Side-chain variants of a minibinder against a cytokinin phosphoribohydrolase

The site on cytokinin riboside 5'-monophosphate phosphoribohydrolase, from Eubacteriales, poses a problem of mixed chemistry. Its helices present phenylalanine and methionine alongside acidic and basic residues, and its loops add both polar and nonpolar groups. A binder has to cover greasy surface while making up for the water it strips from charges and backbone.

Target sequence: MKICVYGAASSLIDNHYIEAGIELGKELAKRGHGLVFGGGSHGMMGALAEGAFEEKGYILGIIPEFFKEAGAEVSFKNCTEYIYTDTMRERKRELEENSNGFIITPGGIGTLDEFFEILTLKQLGRHNKPIAIYNIDGFFDELDAMMDKSIEKEFITHDCKELYSVFDNKEEMLEYLENYDEKDVDISKVKIR

The starting design is a helical minibinder of 63 residues: NMYDNLSKDEKDAKGKYLDKAFNAFYGKAQKDEAAGELEGAAYFYQMAQEVQKLQKRLKEARN

Computed backbone of the complex, before any changes:
Amino acid sequence: MKICVYGAASSLIDNHYIEAGIELGKELAKRGHGLVFGGGSHGMMGALAEGAFEEKGYILGIIPEFFKEAGAEVSFKNCTEYIYTDTMRERKRELEENSNGFIITPGGIGTLDEFFEILTLKQLGRHNKPIAIYNIDGFFDELDAMMDKSIEKEFITHDCKELYSVFDNKEEMLEYLENYDEKDVDISKVKIR
Amino acid sequence: NMYDNLSKDEKDAKGKYLDKAFNAFYGKAQKDEAAGELEGAAYFYQMAQEVQKLQKRLKEARN
């Protein structure tokens, strides 16, 4: 599969997240999956790319054109292929269109924005690709609880929890992505206008 | 620290490079903001902040 991974590019995060990123990147490559990501060289995203590279995995970087001018210190150098984009909208589209599934790793506002964008597109029936949250150290527990509260209060439908899955274990998460069948997920039940 | 093993000359060169990268990302963010390209502005301000974190790491490695 080609799996898009969203997550933090920050160099100041805890080493535990860095180690988890390396191991996820290695596992993706060992299973024969391509990595699709935003092209950053630092933080969990840089660690992910390094792990995939060490195991000779396919790596596609989707990078703003402006990075050719100023991005060398923050750009991963060992991608298999690069797509350069003019706008952030184009970059988000290329990440989505070049991928068969999505992994959300711990990150900031940009990571959450990307998660809710792909979740919204799936809710609207614009795609039916698997969306997995890698819940390292329970990082997403409060987000998942807030989704449950929104369902309880009827701000979103109960079936919206079927659009994504949360995993503490990377092997179970990758098995979910690998075994995802569109016929087993009735996306028409979750579509709200 | 990722910069601890650099020589003094390598740290000085890296510092100049990071300063240029910060100014480039910050300037790009300001241009995007003025043009109403708010997703670009937010992204490039964040990139300037990431470079600023690297500048701090380099400063710590000089101490």

Every structure and binding effect here is computed, and none is measured. Each mutant is built on the best design so far, the incumbent, and compared with it. Mutations are always in the binder.

R62→M scores about level with the start. The starting design cannot be placed reliably on the target, so it offers no contacts for comparison. In the mutant, M62 lies at the end of helix 2 without a lasting partner on the target. The start remains the incumbent.

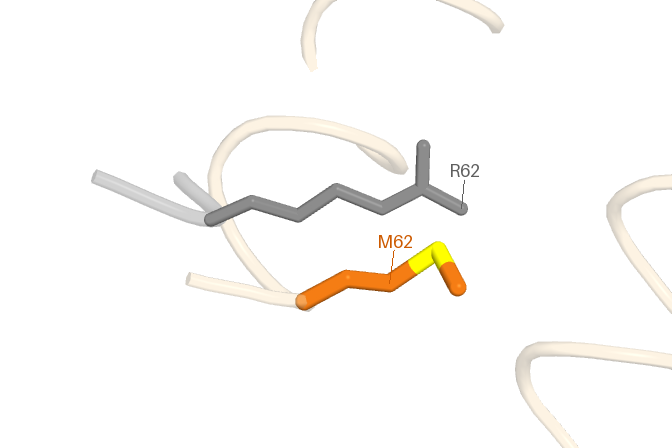
R62→M, with the old side chain in gray and the new in orange; target residues, blue in the close-ups, are too distant to appear here. Only one of the repeated predictions is pictured each time, with dashes for its possible hydrogen bonds; the discussion ignores those that don't recur across predictions.

Y43→D, in helix 2, is predicted to weaken binding. Neither version has a dependable position on the target, so contacts cannot explain the decline. Exchanging a broad ring for a short, charged group may remove useful nonpolar surface. Y43 stays.

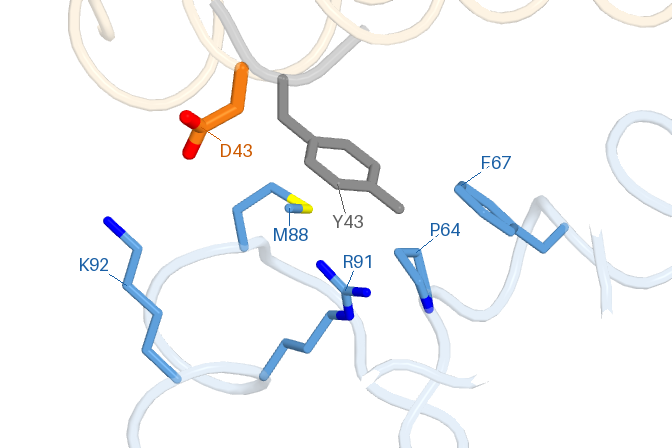
Y43→D, with target residues P64, F67, M88, R91 and K92.

E50→D/R57→K leaves predicted binding about where it was. Both mutations are in helix 2 and preserve charge. D50 grazes target S10, and K57 rests against target L12, but these loop contacts bring no advantage over the start, and the pair is set aside.

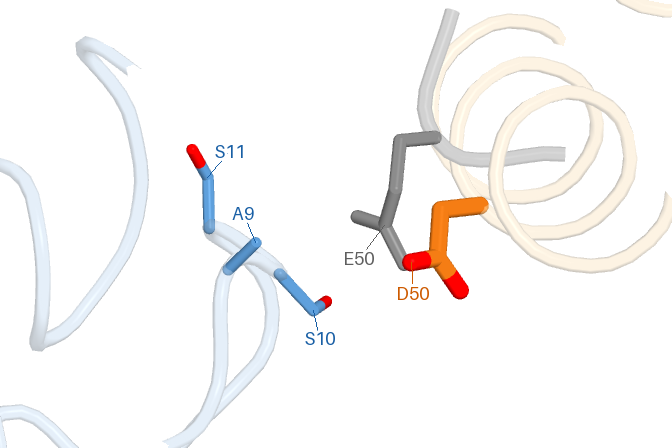
E50→D, with target residues A9, S10 and S11.

F44→Y/K53→D is more likely to bind, by the model. Where the start has no settled placement, helix 2 now sets Y44 against target F66 and F67, and D53 against target L12. Tyrosine keeps a ring suited to the phenylalanines and adds a hydroxyl that could tolerate water at the edge of the patch. The charge reversal at 53 has no evident charged partner, and the two effects cannot be separated. This mutant becomes the incumbent.

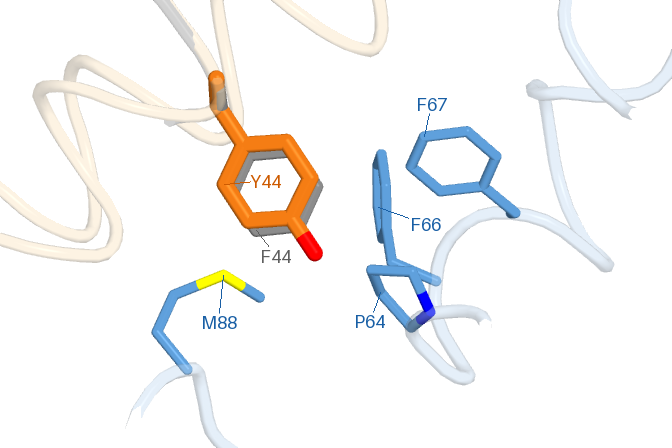
F44→Y, with target residues P64, F66, F67 and M88.

R57→Y is neither superior nor inferior by the score. The arginine's hydrogen bond to the backbone of target S11 gives way to tyrosine packing against target L12, and the binder shifts. Binder N1 and Y3 now meet target L12 and S11, respectively, and the backbone of binder M2 hydrogen-bonds to target N15. Meanwhile M2 leaves target H42, and binder Y3 and K14 lose contacts with target E73. Gains and losses seem to cancel, and R57 is retained.

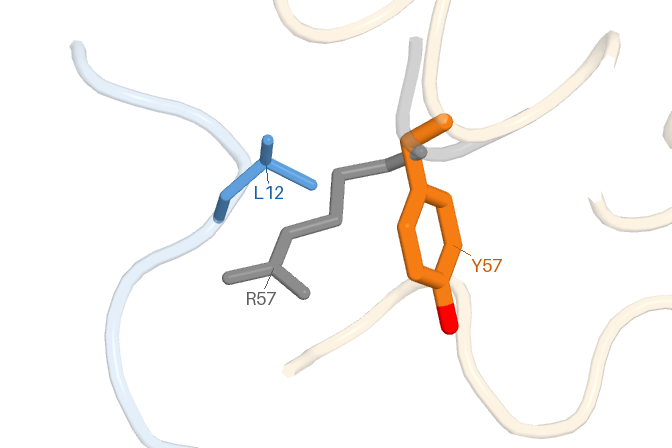
R57→Y near target L12, with the old binder laid onto the new pose.

With L18→Y/E50→L, predicted binding is essentially unchanged. In helix 1, Y18 leans on target E73 as the leucine did. In helix 2, E50 had packed against target S10 and hydrogen-bonded to its backbone, whereas L50 meets target V74, perhaps an even trade of polar for nonpolar contact. Binder M2, Y3 and K14 lose the same contacts as in the previous mutant, and binder E39 comes near the like charge of target E117. Neither mutation is kept.

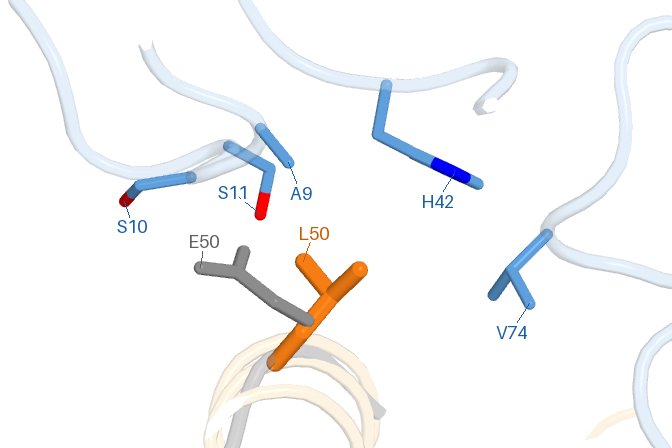
E50→L, with target residues A9, S10, S11, H42 and V74.

G40→D is predicted to strengthen binding. Glycine at this helix 2 position only brushes target M88, while aspartate packs against that residue and hydrogen-bonds to its backbone. A short carboxylate is a good acceptor for an exposed backbone amide, and replacing glycine may also steady the helix. These gains apparently outweigh the lost contact between binder Y44 and target F67. D40 joins the incumbent.

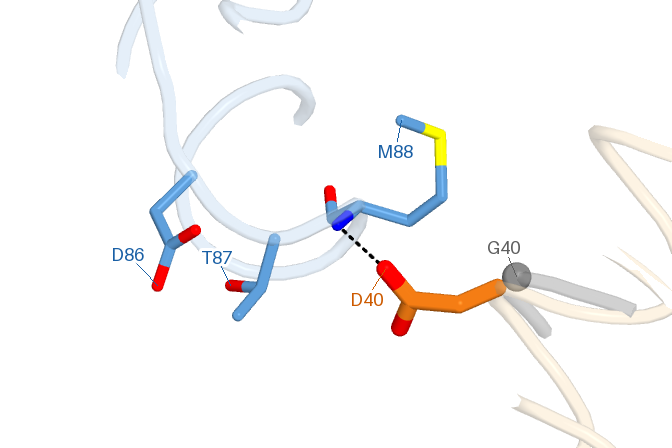
G40→D, with target residues D86, T87 and M88.

Y17→K/A21→W, both in helix 1, scores below the incumbent. Y17 had lain against target A72 and E73, with a hydrogen bond to the A72 backbone, and K17 finds no stable partner. W21 covers target A70, A72 and E73, where alanine had only skimmed A70. The cost may come from losing the tyrosine, from crowding by the indole, or from both. The pair is dropped.

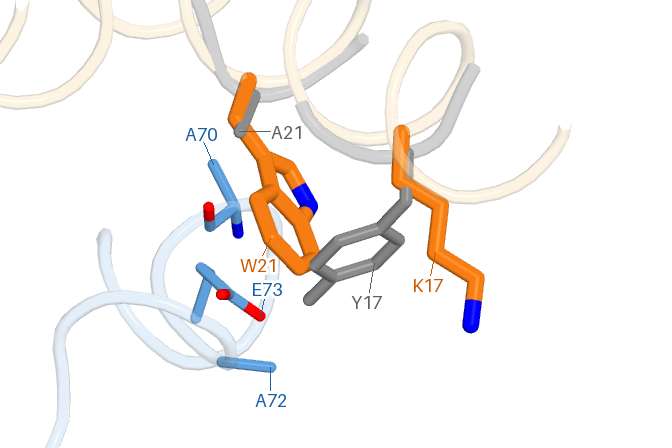
Y17→K/A21→W, with target residues A70, A72 and E73.

Y43→I/R57→V is less likely to bind, by the model. The ring of Y43 spans target P64, F67, M88 and R91, of which isoleucine reaches only M88. V57 gives up the hydrogen bond to the target S11 backbone and scarcely reaches target L12. Binder Y44 picks up target F67 and M88, while binder E39 loses M88. The shrunken footprint at 43 is a plausible cause, though it is not isolated here. The incumbent stands.

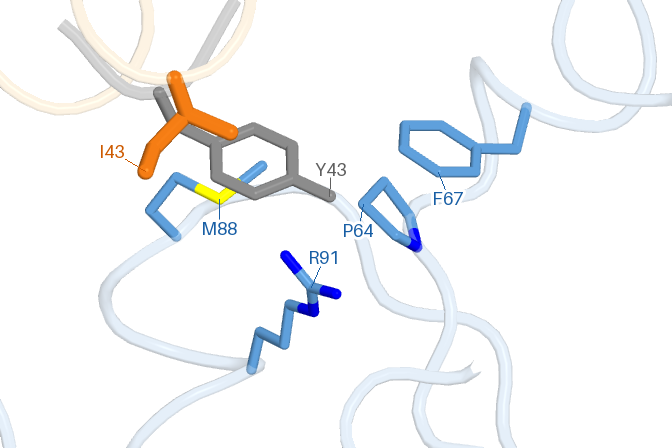
Y43→I, with target residues P64, F67, M88 and R91.

Y26→E makes no appreciable difference to the score. Neither side chain at this helix 1 position holds a contact with the target, which probably explains why so large a chemical change is tolerated. Y26 stays.

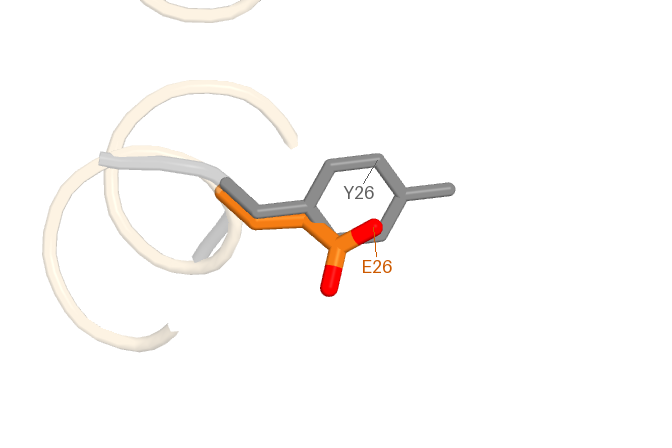
Y26→E, with no target residue near enough to be drawn.

E39→V/E50→P is predicted to diminish binding sharply. In the incumbent, E39 packs against target M88 and forms a salt bridge with target K92, albeit near the target's acidic D113 and E117, and E50 lies against target A9. The mutant can no longer be placed with confidence. Proline lacks the amide hydrogen that a helix needs and may disrupt helix 2, though the change at 39 could contribute too. Both are discarded.

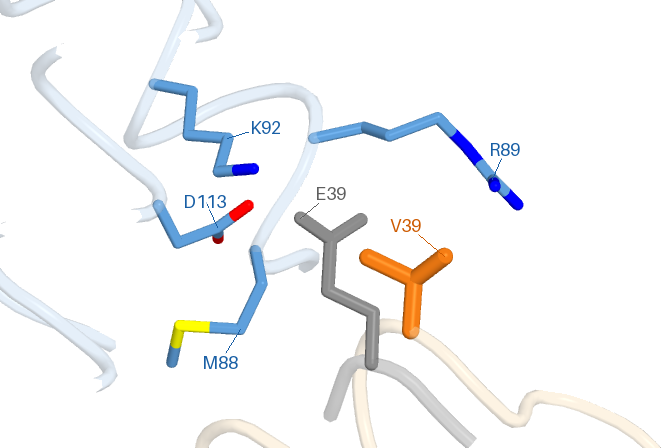
E39→V, with target residues M88, R89, K92 and D113.

F25→V/Y43→E is far inferior by the score. In helix 1, F25 covers target F66, F67, A70, G71 and V74, and valine retains only F67. E43 keeps just M88 from the tyrosine's target partners, and its new salt bridge to target K92 comes with proximity to the like charges of target D113 and E114. Elsewhere, binder Y44 and D53 gain contacts while binder Y3, Y17 and A24 lose some. The new interactions appear to be poor compensation for removing both rings, and the incumbent is unchanged.

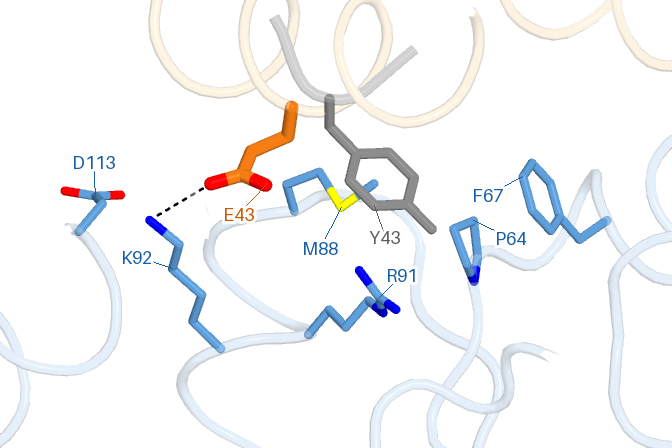
Y43→E, with target residues P64, F67, M88, R91, K92 and D113.

L18→F scores on a par with the incumbent. Phenylalanine sits against target E73, just as leucine does. Binder Y17 gains a hydrogen bond to the E73 backbone, while binder Y3 and K14 lose contacts with that residue. A ring at 18 again seems to add little, and leucine stays.

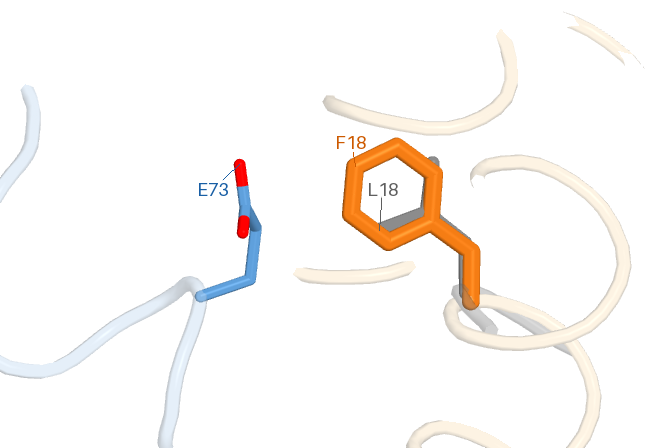
L18→F, beside target E73.

D40→F is much less likely to bind, by the model. The aspartate had packed against target M88 and bonded to its backbone, and without it the binder has no reliable placement. Although a ring might look a good match for methionine, phenylalanine cannot accept that hydrogen bond and may be too large for the space. D40 is retained.

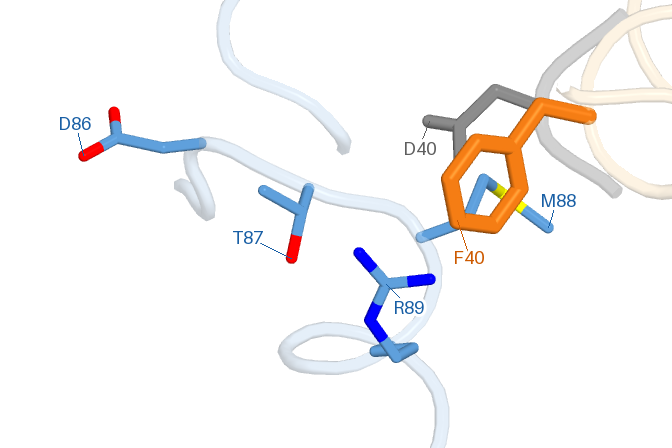
D40→F, with target residues D86, T87, M88 and R89.

E39→H/Y44→R scores far below the incumbent. It removes the carboxylate that pairs with target K92 and the ring that meets target F66, and the mutant's position on the target becomes uncertain. Arginine may be a poor fit beside the phenylalanines, but its share of the loss cannot be separated from the histidine's. Neither is carried forward.

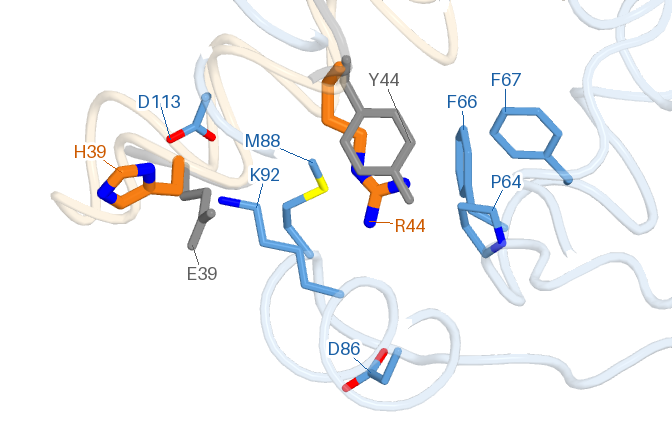
E39→H/Y44→R, with target residues P64, F66, F67, D86, M88, K92 and D113.

M47→V/R57→T is predicted to boost binding. In helix 2, V47 keeps the methionine's contact with target F67 but loses target V74. T57 lacks the arginine's hydrogen bond to the target S11 backbone and only grazes target L12. Binder Y44 regains target F67, while binder Y3 loses its hydrogen bond to target E73. The contacts, mostly losses, do not readily explain the gain, although a smaller residue at 47 might leave room for Y44. Both mutations pass into the incumbent.

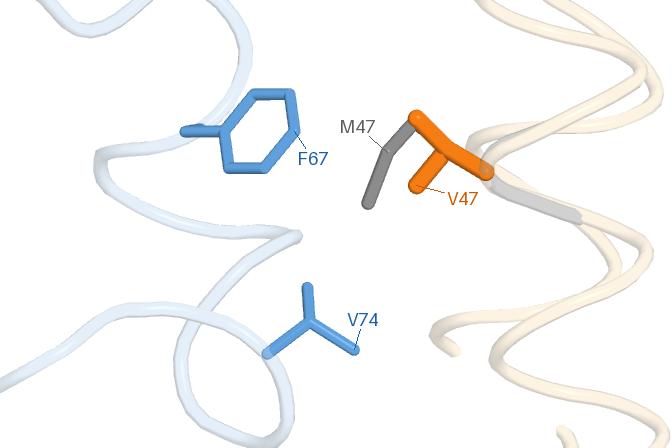
M47→V, with target residues F67 and V74.

Y17→R is superior by the score. In this incumbent the tyrosine no longer holds a steady contact, whereas arginine lies along target E73 and forms a salt bridge with it. Binder M2 and K14 lose packing against target H42 and E73, respectively. Positive charge alone may not suffice, since the earlier K17 found no partner. Arginine's longer reach and broader charged group could account for that, as could the different background, which then included W21. R17 is carried forward.

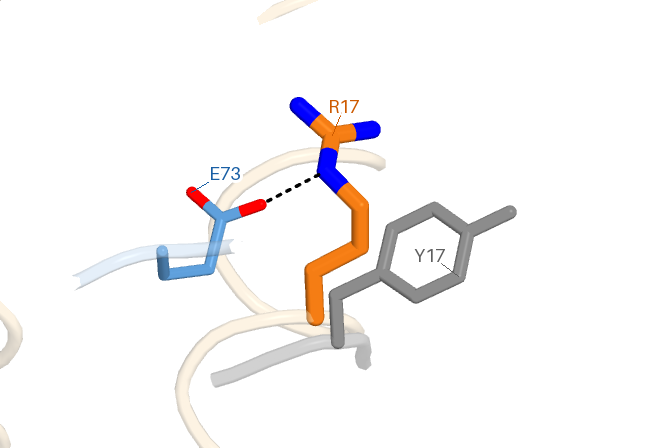
Y17→R, beside target E73.

For E39→Q, predicted binding holds roughly steady. Glutamine only skims target M88, R89 and K92, giving up the glutamate's packing against M88 and salt bridge to K92. It also removes a negative charge near target D113 and E117, so lost attraction and relieved repulsion may balance. E39 stays.

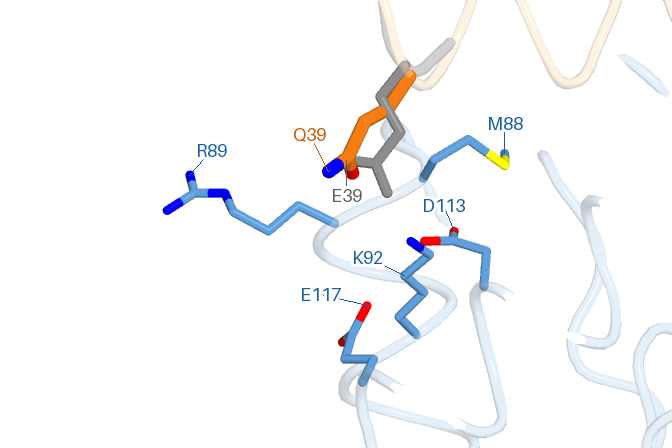
E39→Q, with target residues M88, R89, K92, D113 and E117.

The best design overall carries Y17→R/G40→D/F44→Y/M47→V/K53→D/R57→T. It scores far above the start, and its interface is predicted with confidence.

Final sequence: NMYDNLSKDEKDAKGKRLDKAFNAFYGKAQKDEAAGELEDAAYYYQVAQEVQDLQKTLKEARN

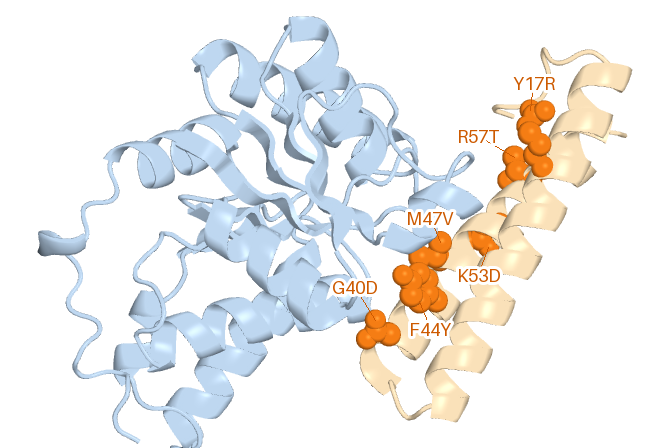
The whole final complex, with the target in pale blue, the binder in pale orange and the side chains that differ from the start as orange spheres.

The predictions favor aromatic cover for the target's nonpolar patch. Binder F25 and Y44 meet target F66 and F67, and binder Y43 stretches from target P64 and F67 to M88 and R91. Binder A24, K28 and a compact V47 fill in around the phenylalanines. The clearest single gains come from polar residues beside this core: aspartate at binder position 40 for the backbone of target M88, and arginine at 17 for target E73, which binder K14 also pairs with and L18 packs against.

The margins appear more forgiving. Binder E50, D53 and L54 rest on target A9, L12 and H42, respectively, and mutants with aspartate or leucine at 50 hold their score. Binder position 39 faces mixed charges and accepts glutamate or glutamine, 18 accepts leucine or a ring, and the changes tried at 26 and 62 matter little. The predictions argue against a bulky nonpolar residue at 40 and against smaller or acidic replacements for Y43. On the evidence of paired mutations, they also disfavor removing the rings at 25 and 44 and placing proline within helix 2.